The target was a MepB family protein from Aquimarina, possibly a single domain of it. Its site spanned strands, loops and a helical stretch, mixing lysines and arginines with aromatic side chains. The binder was a nanobody.

Target sequence: MCILTISDPTVLWLKEQVYDSCGFELTAYQEEEESSAYCAARFKLNGKTTIFRKAKITPKKTGQFVTVWKRNEKGVTVPFQETDQIDLVVIFVASGHQKGTFIFPGRILIEKKIISSAHIEGKRGIRVYPPWDAPKSKQAIQTQKWQCLYFVSLDSLLTTEIEQLKKKYK

Starting nanobody: QVQLQESGGGLVQAGGSLRLSCAVSGIDDDPDLMYWYRQAPGKQRELVAIISFDGSPKYADSAKGRFTISRDNTKNTVYLQMDNLKPEDTAVYYCNADDDDFNYWGQGTQVTVSS

This is the structural model for those sequences.
């Protein structure tokens, strides 16, 4: 019997309460030290290369902040790159009783210039806006709008939410 | 209009110290990440240090143990304390602010370290 050891409590909760219920197989779990303050991990979910982060609420700004960086061979903190072949970036968010995940396909983050492409450097950190945040600037509202296309609430884990998860991970 | 203005550069002898400042104006909220980069003549711009909204720093290997990045959000200013300077630290140093939808650069300040 192969025992998967998941050290991060949030990823463990996701596996036991969400991924197992969806019939998703989580393998190759590894913590990532470079963003450890954001519960950074990497794993395969149904064979898809997945980068995991837990975002942080900040006291002065709407939304939650999360780093999406790595340390390269030269010891420099850099954005993720298209050549990293990331299938999904999963960002867990929570505020009080509310929780959920953004499930971003790698291709979308390349399109949004968050993951680097050949001539466009990505970002080392981003702000995410779950549906319960009310950002006020025009740009934050537009960011929330596209991000929430990839959001699934995890408050109740009803059949509807499980089906939404299956579609987002498909 | 967001503006970043570096200051504190100059000529210094090897082993000396300088403190760079980057004043940020025209911004409503503190940037989540602030950066110092440098560019020596004929070389590509390289990252020196990063500071997060909460004051948590990251350094390039060339800066570790000699440079300290800090921020004062009440003054909207980011600092780079550079100690034990070497001639290879000679470069134009740039401040950079990165926010969700915006990426702002300063004009740079020259640091010249003589032997």
């Amino acid at each position: 019997m192969c025992i998967l050891t998941i050290s991060d409590p949030t990823v463990l909760w996701l596996k036991e309460q969400v991924y197992d219920s969806c019939g998703f197989e989580l393998t190759a779990y590894q913590e990532e030290e470079e963003s450890s303050a954001y519960c950074a991990a990497r794993f395969k979910l149904n064979g898809k290369t997945t980068i995991f982060r837990k975002a942080k609420i900040t006291p002065k700004k709407t939304g939650q902040f999360v780093t999406v960086w790595k340390r390269n061979e030269k010891g420099v903190t850099v954005p993720f790159q298209e050549t990293d072949q990331i299938d999904l970036v999963v960002i867990f968010v929570a505020s009080g009783h509310q929780k959920g995940t953004f499930i971003f396909p790698g291709r979308i983050l390349i399109e949004k210039k968050i993951i680097s492409s050949a001539h466009i450097e990505g970002k080392r950190g981003i702000r995410v806006y779950p549906p319960w945040d009310a950002p006020k600037s025009k740009q934050a509202i537009q960011t929330q709008k596209w991000q929430c296309l990839y959001f699934v609430s995890l408050d109740s884990l009803l059949t509807t939410e499980i089906e939404q998860l299956k579609k987002k991970y498909k | 209009q967001v503006q970043l203005q570096e200051s504190g550069g100059g000529l210094v002898q090897a082993g000396g110290s300088l403190r760079l400042s980057c004043a940020v104006s025209g911004i409503d909220d503190d940037p989540d990440l602030m950066y110092w980069y440098r560019q020596a003549p004929g070389k590509q711009r390289e990252l020196v240090a990063i500071i997060s909204f909460d004051g948590s720093p990251k350094y390039a290997d060339s800066a570790k143990g000699r440079f300290t990045i800090s921020r004062d959000n009440t003054k909207n200013t980011v600092y780079l304390q550079m100690d034990n300077l070497k001639p290879e630290d000679t470069a134009v140093y740039y401040c950079n602010a990165d926010d969700d939808d915006f990426n702002y650069w300063g004009q740079g300040t020259q640091v010249t370290v003589s032997s």

Numbering runs sequentially along each chain, not by an antibody scheme, and all mutations were in the binder. Every structure and outcome here was computed rather than measured.

## Round 1

The first mutations were D32E, F53Y and D100W, one in each binding loop. In CDR1, D32 formed salt bridges with target K61 and R127 and touched F65. In CDR2, F53 lay against target T58 and F65, while in CDR3, D100 hydrogen-bonded to target K123 and Y129.

The model predicted a much weaker interface. W100 found a broad surface including target I114, I126 and W146, but Y53 only grazed the target and E32 lost both salt bridges. The new packing probably could not repay those losses.

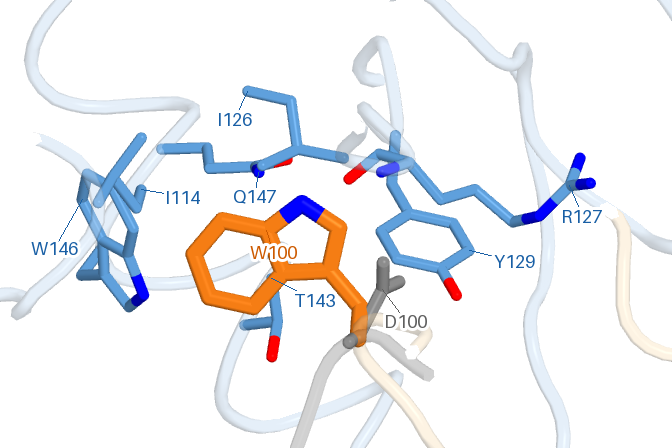
D100W is shown near target I114, I126 and W146, with the old side chain gray, the new one orange and target residues blue. These views use one predicted model apiece and draw its polar contacts as dashes; the text counts only contacts that most of the models share.

## Round 2

F53G removed the ring beside target T58 and F65. In CDR3, D98S replaced a salt-bridge partner of target K123, and F102W enlarged a ring resting on target Q139.

In the calculations, these mutations appeared to compromise binding. Neither G53 nor S98 held a lasting contact, and W102 merely brushed the target. Losing packing and a charge pair together was the likely cost.

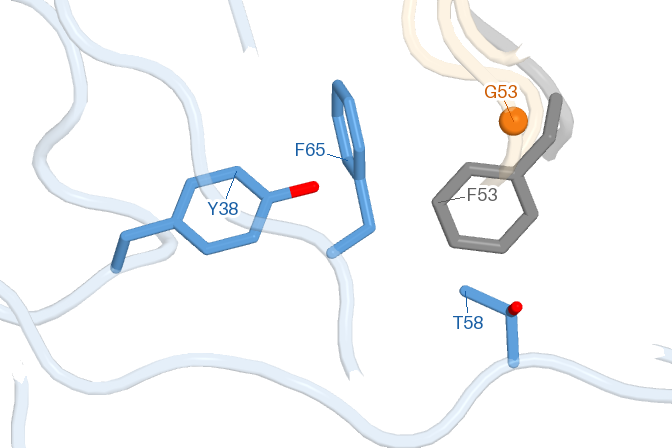
F53G is shown with target Y38, T58 and F65.

## Round 3

Next came F53I, K58N and D100T. K58, in CDR2, paired with target E34 and leaned on W69. F53 covered target T58 and F65, and D100 bonded to target K123 and Y129.

The resulting nanobody was a tighter predicted binder and became the working design, carrying all three mutations. I53 kept target F65, N58 met target W69 and T77 and hydrogen-bonded to R71, and T100 bonded to the backbone of target R127. A neutral amide may suit the neighbourhood of an arginine better than lysine does, though no mutation was isolated.

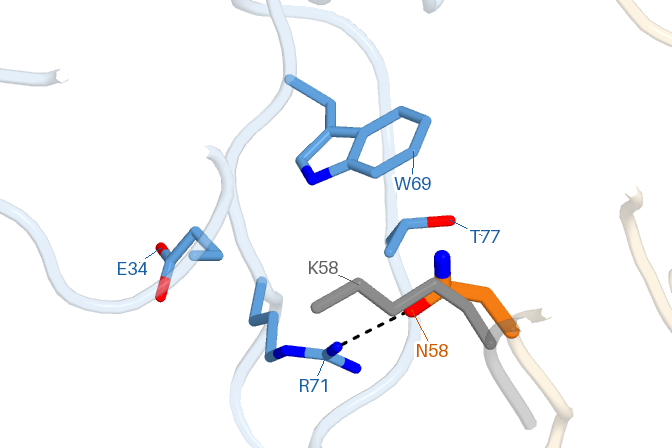
K58N is shown with target E34, W69, R71 and T77.

## Round 4

D32N neutralized the partner of target K61 and R127, while I53V shortened a side chain touching target F65.

The modelled complex was likely far looser than with the working design. V53 contacted target T58 and F65, and N32 hydrogen-bonded to target R127, but both salt bridges were gone. Because asparagine nearly matches aspartate in shape, this pointed to the importance of the charge.

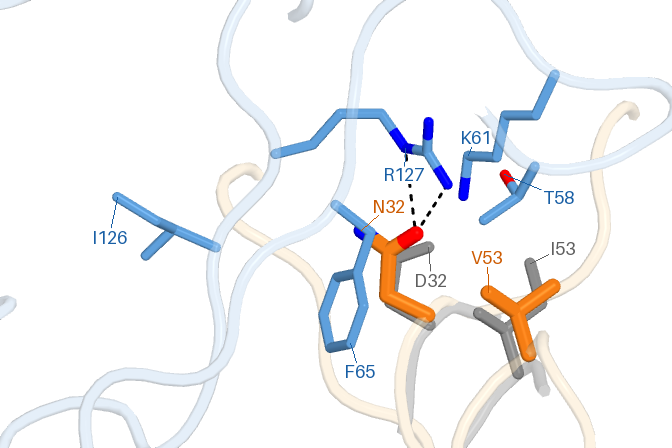
D32N and I53V are shown with target T58, K61, F65 and R127.

## Round 5

D101K and F102W altered CDR3. D101 hydrogen-bonded to target Y129 and T143 and lay against Q139 and A140, whereas F102 only skimmed target K123.

According to the model, the pair weakened the interface. K101 lost both hydrogen bonds, W102 found no stable partner, and neighbouring T100 lost its bond. Lysine cannot accept hydrogen bonds as aspartate does, which plausibly contributed.

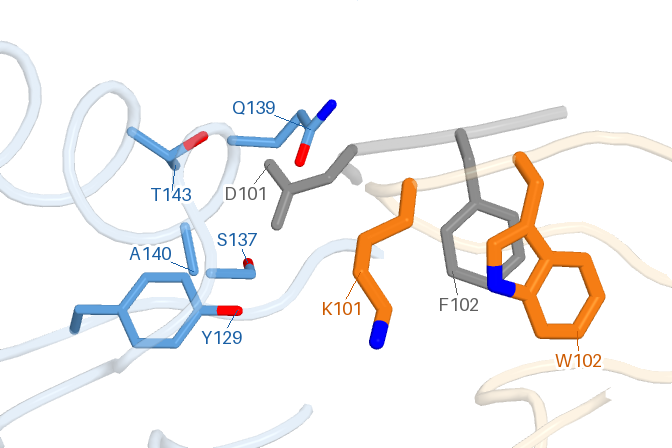
D101K and F102W are shown with target Y129, Q139 and T143.

## Round 6

This round combined P31F and Y35G in CDR1 with D54G in CDR2. Y35 rested on target R124, while P31 grazed target K61 and D54 grazed target Y38 and K56.

The computed effect appeared neutral, and the working design was retained. Neither glycine held a contact and F31 stayed peripheral, but binder D29 gained a salt bridge to target K61. Either the tyrosine mattered little or gains elsewhere offset it.

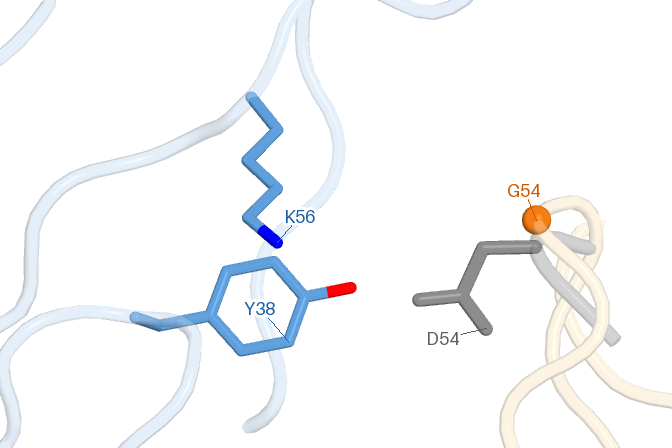
D54G is shown with target Y38 and K56.

## Round 7

P31Y changed the proline at the fringe of target K61. N58M replaced the amide that bonded to target R71 and touched W69 and T77.

The variant was predicted to bind more loosely than the working design. Y31 remained marginal, and M58 preserved the packing without the hydrogen bond. That suggested a role for the polar end of N58, although Y31 could share the blame.

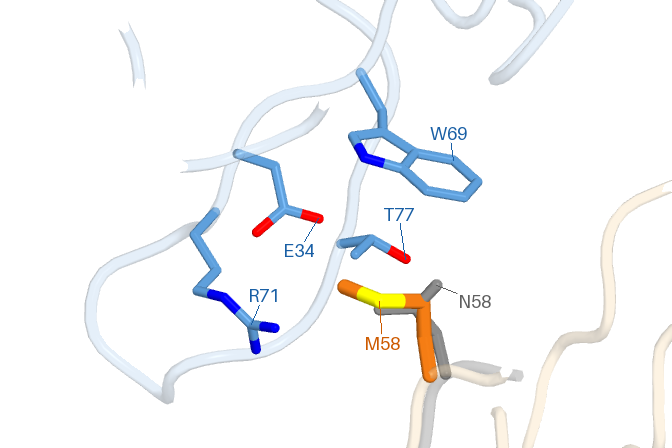
N58M is shown with target W69, R71 and T77.

## Round 8

D32L made the partner of target K61 and R127 hydrophobic. T100S took a methyl group from the residue bonded to the backbone of target R127.

A far looser complex was predicted. L32 nestled against target F65, I126 and R127 without salt bridges, and S100 lost its hydrogen bond. Nonpolar contact seemed a poor substitute for these polar interactions.

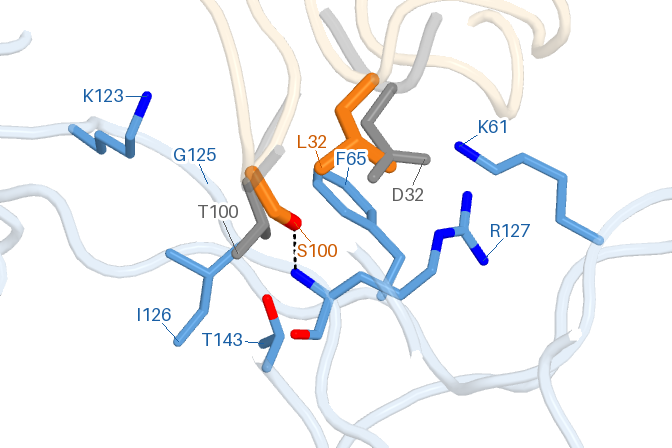
D32L and T100S are shown with target K61, F65, I126 and R127.

## Round 9

L33A, D54W and D99E involved all three loops. L33 sat against target F65 and R124, and D54 brushed target Y38 and K56. D99 paired with target K61 and bonded through its backbone to K123.

The model indicated a weaker interface. The binder shifted, with E99 keeping both interactions and W54 reaching target F65, but A33 fell out of contact. Loss of the leucine's packing was a plausible cause, though the shift blurred the attribution.

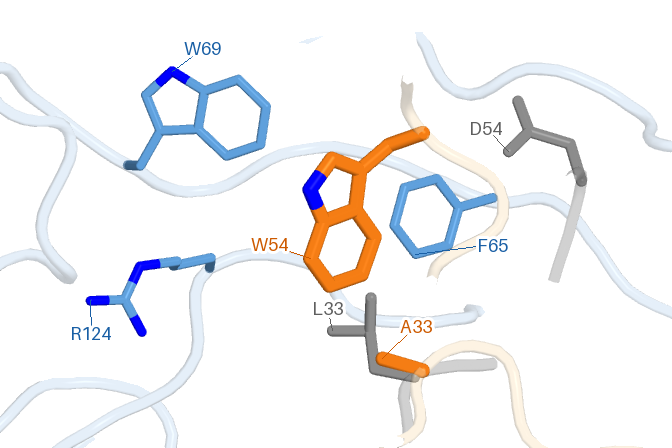
D54W and L33A are shown near target F65, W69 and R124, with the old binder laid onto the new pose.

## Round 10

Y35N replaced the ring on target R124. S52D put an acid at a CDR2 position that lightly touched target F65 and W69.

Predicted binding appeared about the same, so neither was kept. N35 lost contact and D52 stayed marginal, while binder framework residue L47 picked up target V76 and R124. Again Y35 looked replaceable, perhaps because other residues compensated.

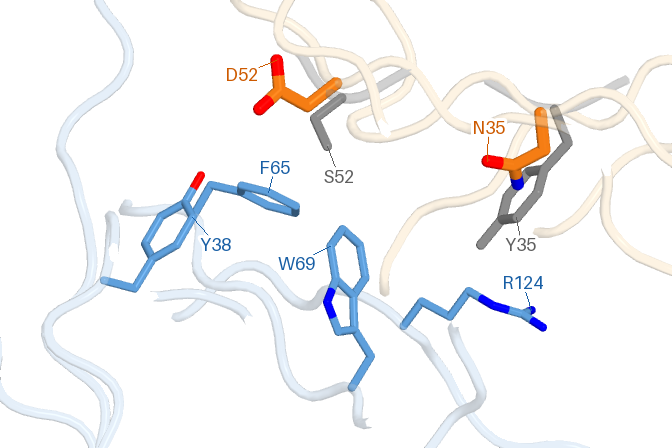
S52D and Y35N are shown with target Y38, F65, W69 and R124.

## Round 11

D32Y, I53T and T100Q changed, respectively, the partner of target K61 and R127, a contact with target F65, and the link to the backbone of target R127.

This nanobody was a much looser binder in the prediction. Q100 kept the backbone bond and added one to target Q147, and Y32 bonded to target Y38, but T53 disengaged. The extra hydrogen bonds apparently could not replace the lost salt bridges and packing.

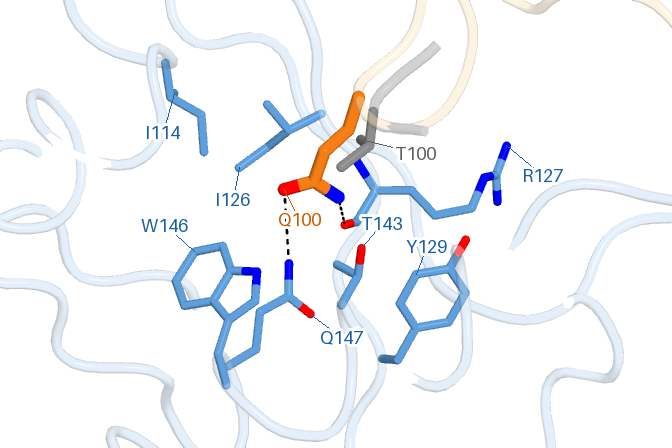
T100Q is shown with target I126, R127 and Q147.

## Round 12

D32P and L33V altered the adjacent residues that together engaged target K61, F65, R124 and R127. D54T changed a glancing contact with target Y38 and K56.

The computed complex was likely much looser. The binder moved, bringing P32 and V33 against target G125 and T54 against target F65. The salt bridges from binder positions 32 and 99 vanished, as did the hydrogen bond from N58. Besides removing a charge, proline may have constrained the loop unfavorably.

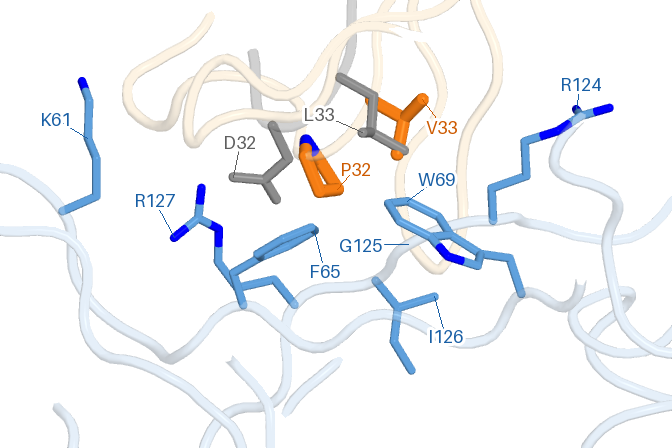
D32P and L33V are shown with target K61, F65, R124, G125 and R127.

## Round 13

D30P and D54L removed two acids. D30, in CDR1, used its backbone to hydrogen-bond to target K61, and D54 scarcely reached target Y38 and K56.

The model predicted a stronger interface, and both mutations entered the working design. P30 retained the backbone bond, L54 settled against target K56 and T58, and binder S52 closed onto target F65. Leucine may have exploited the nonpolar parts of lysine and threonine, while proline may have steadied CDR1. Their contributions were not separated.

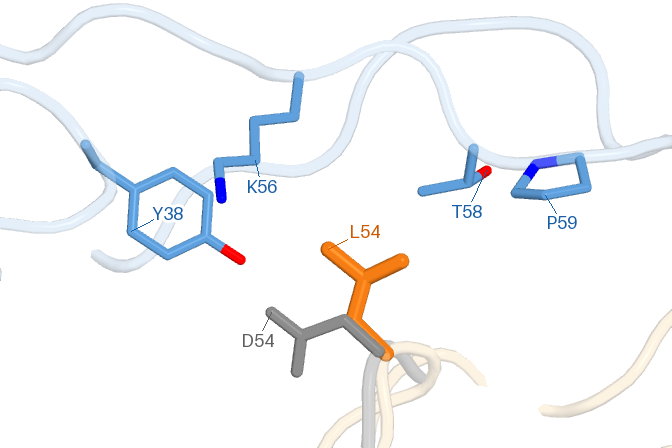
D54L is shown with target Y38, K56, T58 and P59.

## Round 14

D29E lengthened a CDR1 residue lying against target K61. L54D restored the acid where leucine met target K56 and T58, and F102D replaced a ring skimming target K123.

The set appeared to impair computed binding. E29 kept its contact, D102 remained peripheral, and D54 formed a salt bridge with target K56. That charge pair may have been worth less than the leucine's packing, since charged groups pay to shed water.

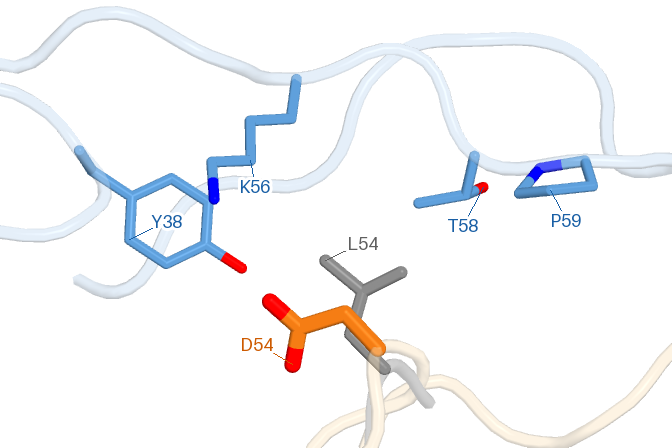
L54D is shown with target Y38, K56 and T58.

## Round 15

D32K reversed the charge facing target K61 and R127, and L33V trimmed the leucine on target F65 and R124.

The variant was expected to bind far more loosely than the working design. It could not be placed reliably on the target, so no new contacts could be read. Repulsion among three positive side chains was a reasonable inference.

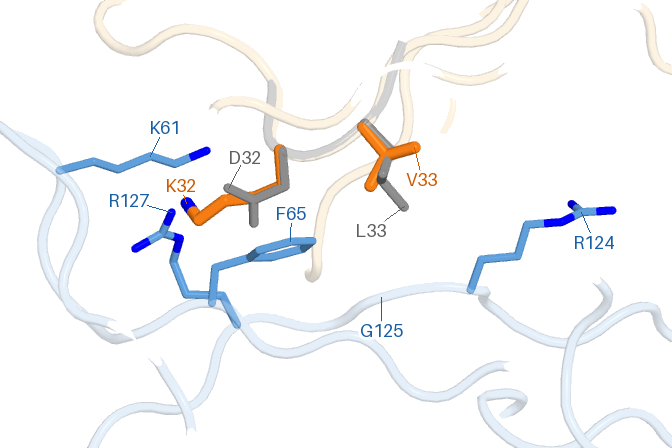
D32K and L33V are shown near target K61, F65, R124 and R127, with the variant laid onto the earlier design's pose.

## Round 16

D29Y, S52N and F102T came together. D29 lay against target K61, S52 against target F65, and F102 just reached target K123.

The predicted complex was likely looser. Y29 and N52 kept the same partners, and T102 stayed marginal. Elsewhere, binder L33 and Y35 lost target R124 and L54 lost target T58. The mutated residues' own contacts did not explain the result, so the cost may have been indirect.

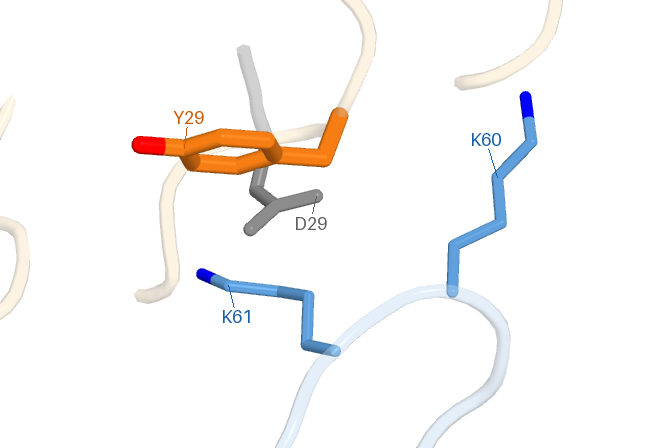
D29Y is shown with target K60 and K61.

## Round 17

S56N changed a CDR2 residue with no lasting contact. T100D restored aspartate where threonine bonded to the backbone of target R127.

By the model's account, the interface weakened. N56 only brushed target Y38, D100 lacked the threonine's bond, and binder D99 lost its backbone bond to target K123. Even at this basic site, an added acid seemed to need a well-placed partner.

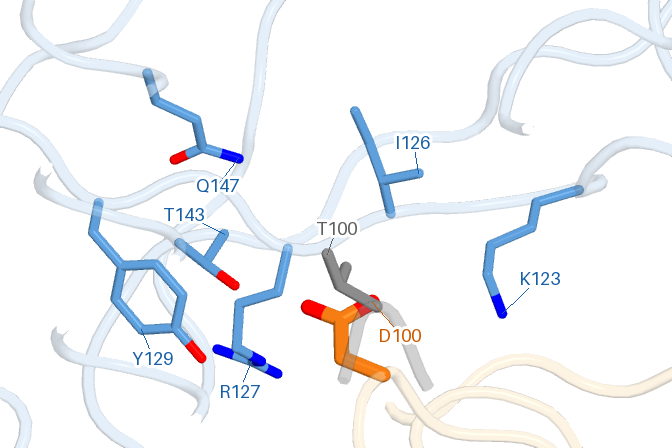
T100D is shown with target K123, R127 and Y129.

## The final design

The best design came from round 13 and carried D30P, F53I, D54L, K58N and D100T. It was predicted to bind far better than the starting nanobody, with a confidently modelled interface.

Final sequence: QVQLQESGGGLVQAGGSLRLSCAVSGIDDPPDLMYWYRQAPGKQRELVAIISILGSPNYADSAKGRFTISRDNTKNTVYLQMDNLKPEDTAVYYCNADDTDFNYWGQGTQVTVSS

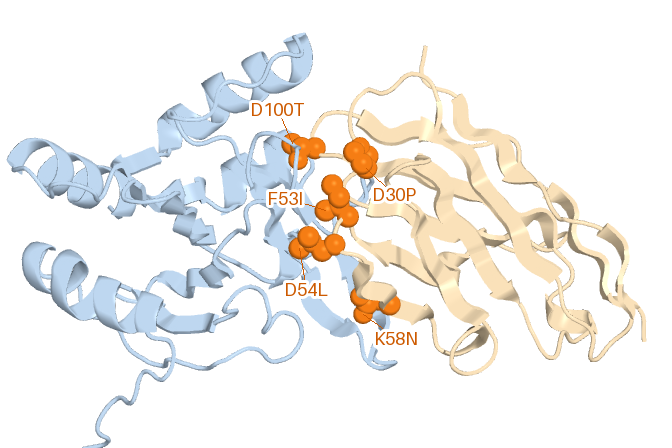
The final complex is shown with the target pale blue, the binder pale orange and side chains that differ from the start as orange spheres.

## What this target wanted

Above all, the predictions favored aspartate at binder position 32, bridging target K61 and R127. It was never mutated alone, but every variant that replaced it, even with glutamate, fared far worse. Binder D98 and D99 supplied further charge pairs with target K123 and K61, and D101 hydrogen-bonded to target T143.

Around those acids, the predictions favored aliphatic side chains at binder positions 33, 53 and 54, covering target F65, R124, T58 and K56. They also favored compact, neutral hydrogen-bonding residues, with N58 facing target R71 and T100 facing the backbone of target R127. Proline suited position 30, where the contact ran through the backbone, and position 35 appeared tolerant.

The changes to avoid, all inferred from combined mutations, were replacing D32, shrinking L33, reversing the charge of D101, and giving up the hydrogen bonds of N58 or T100. Neither larger aromatic residues nor extra acids appeared in any predicted improvement. The predictions favored negative charge in precise positions, surrounded by close nonpolar packing.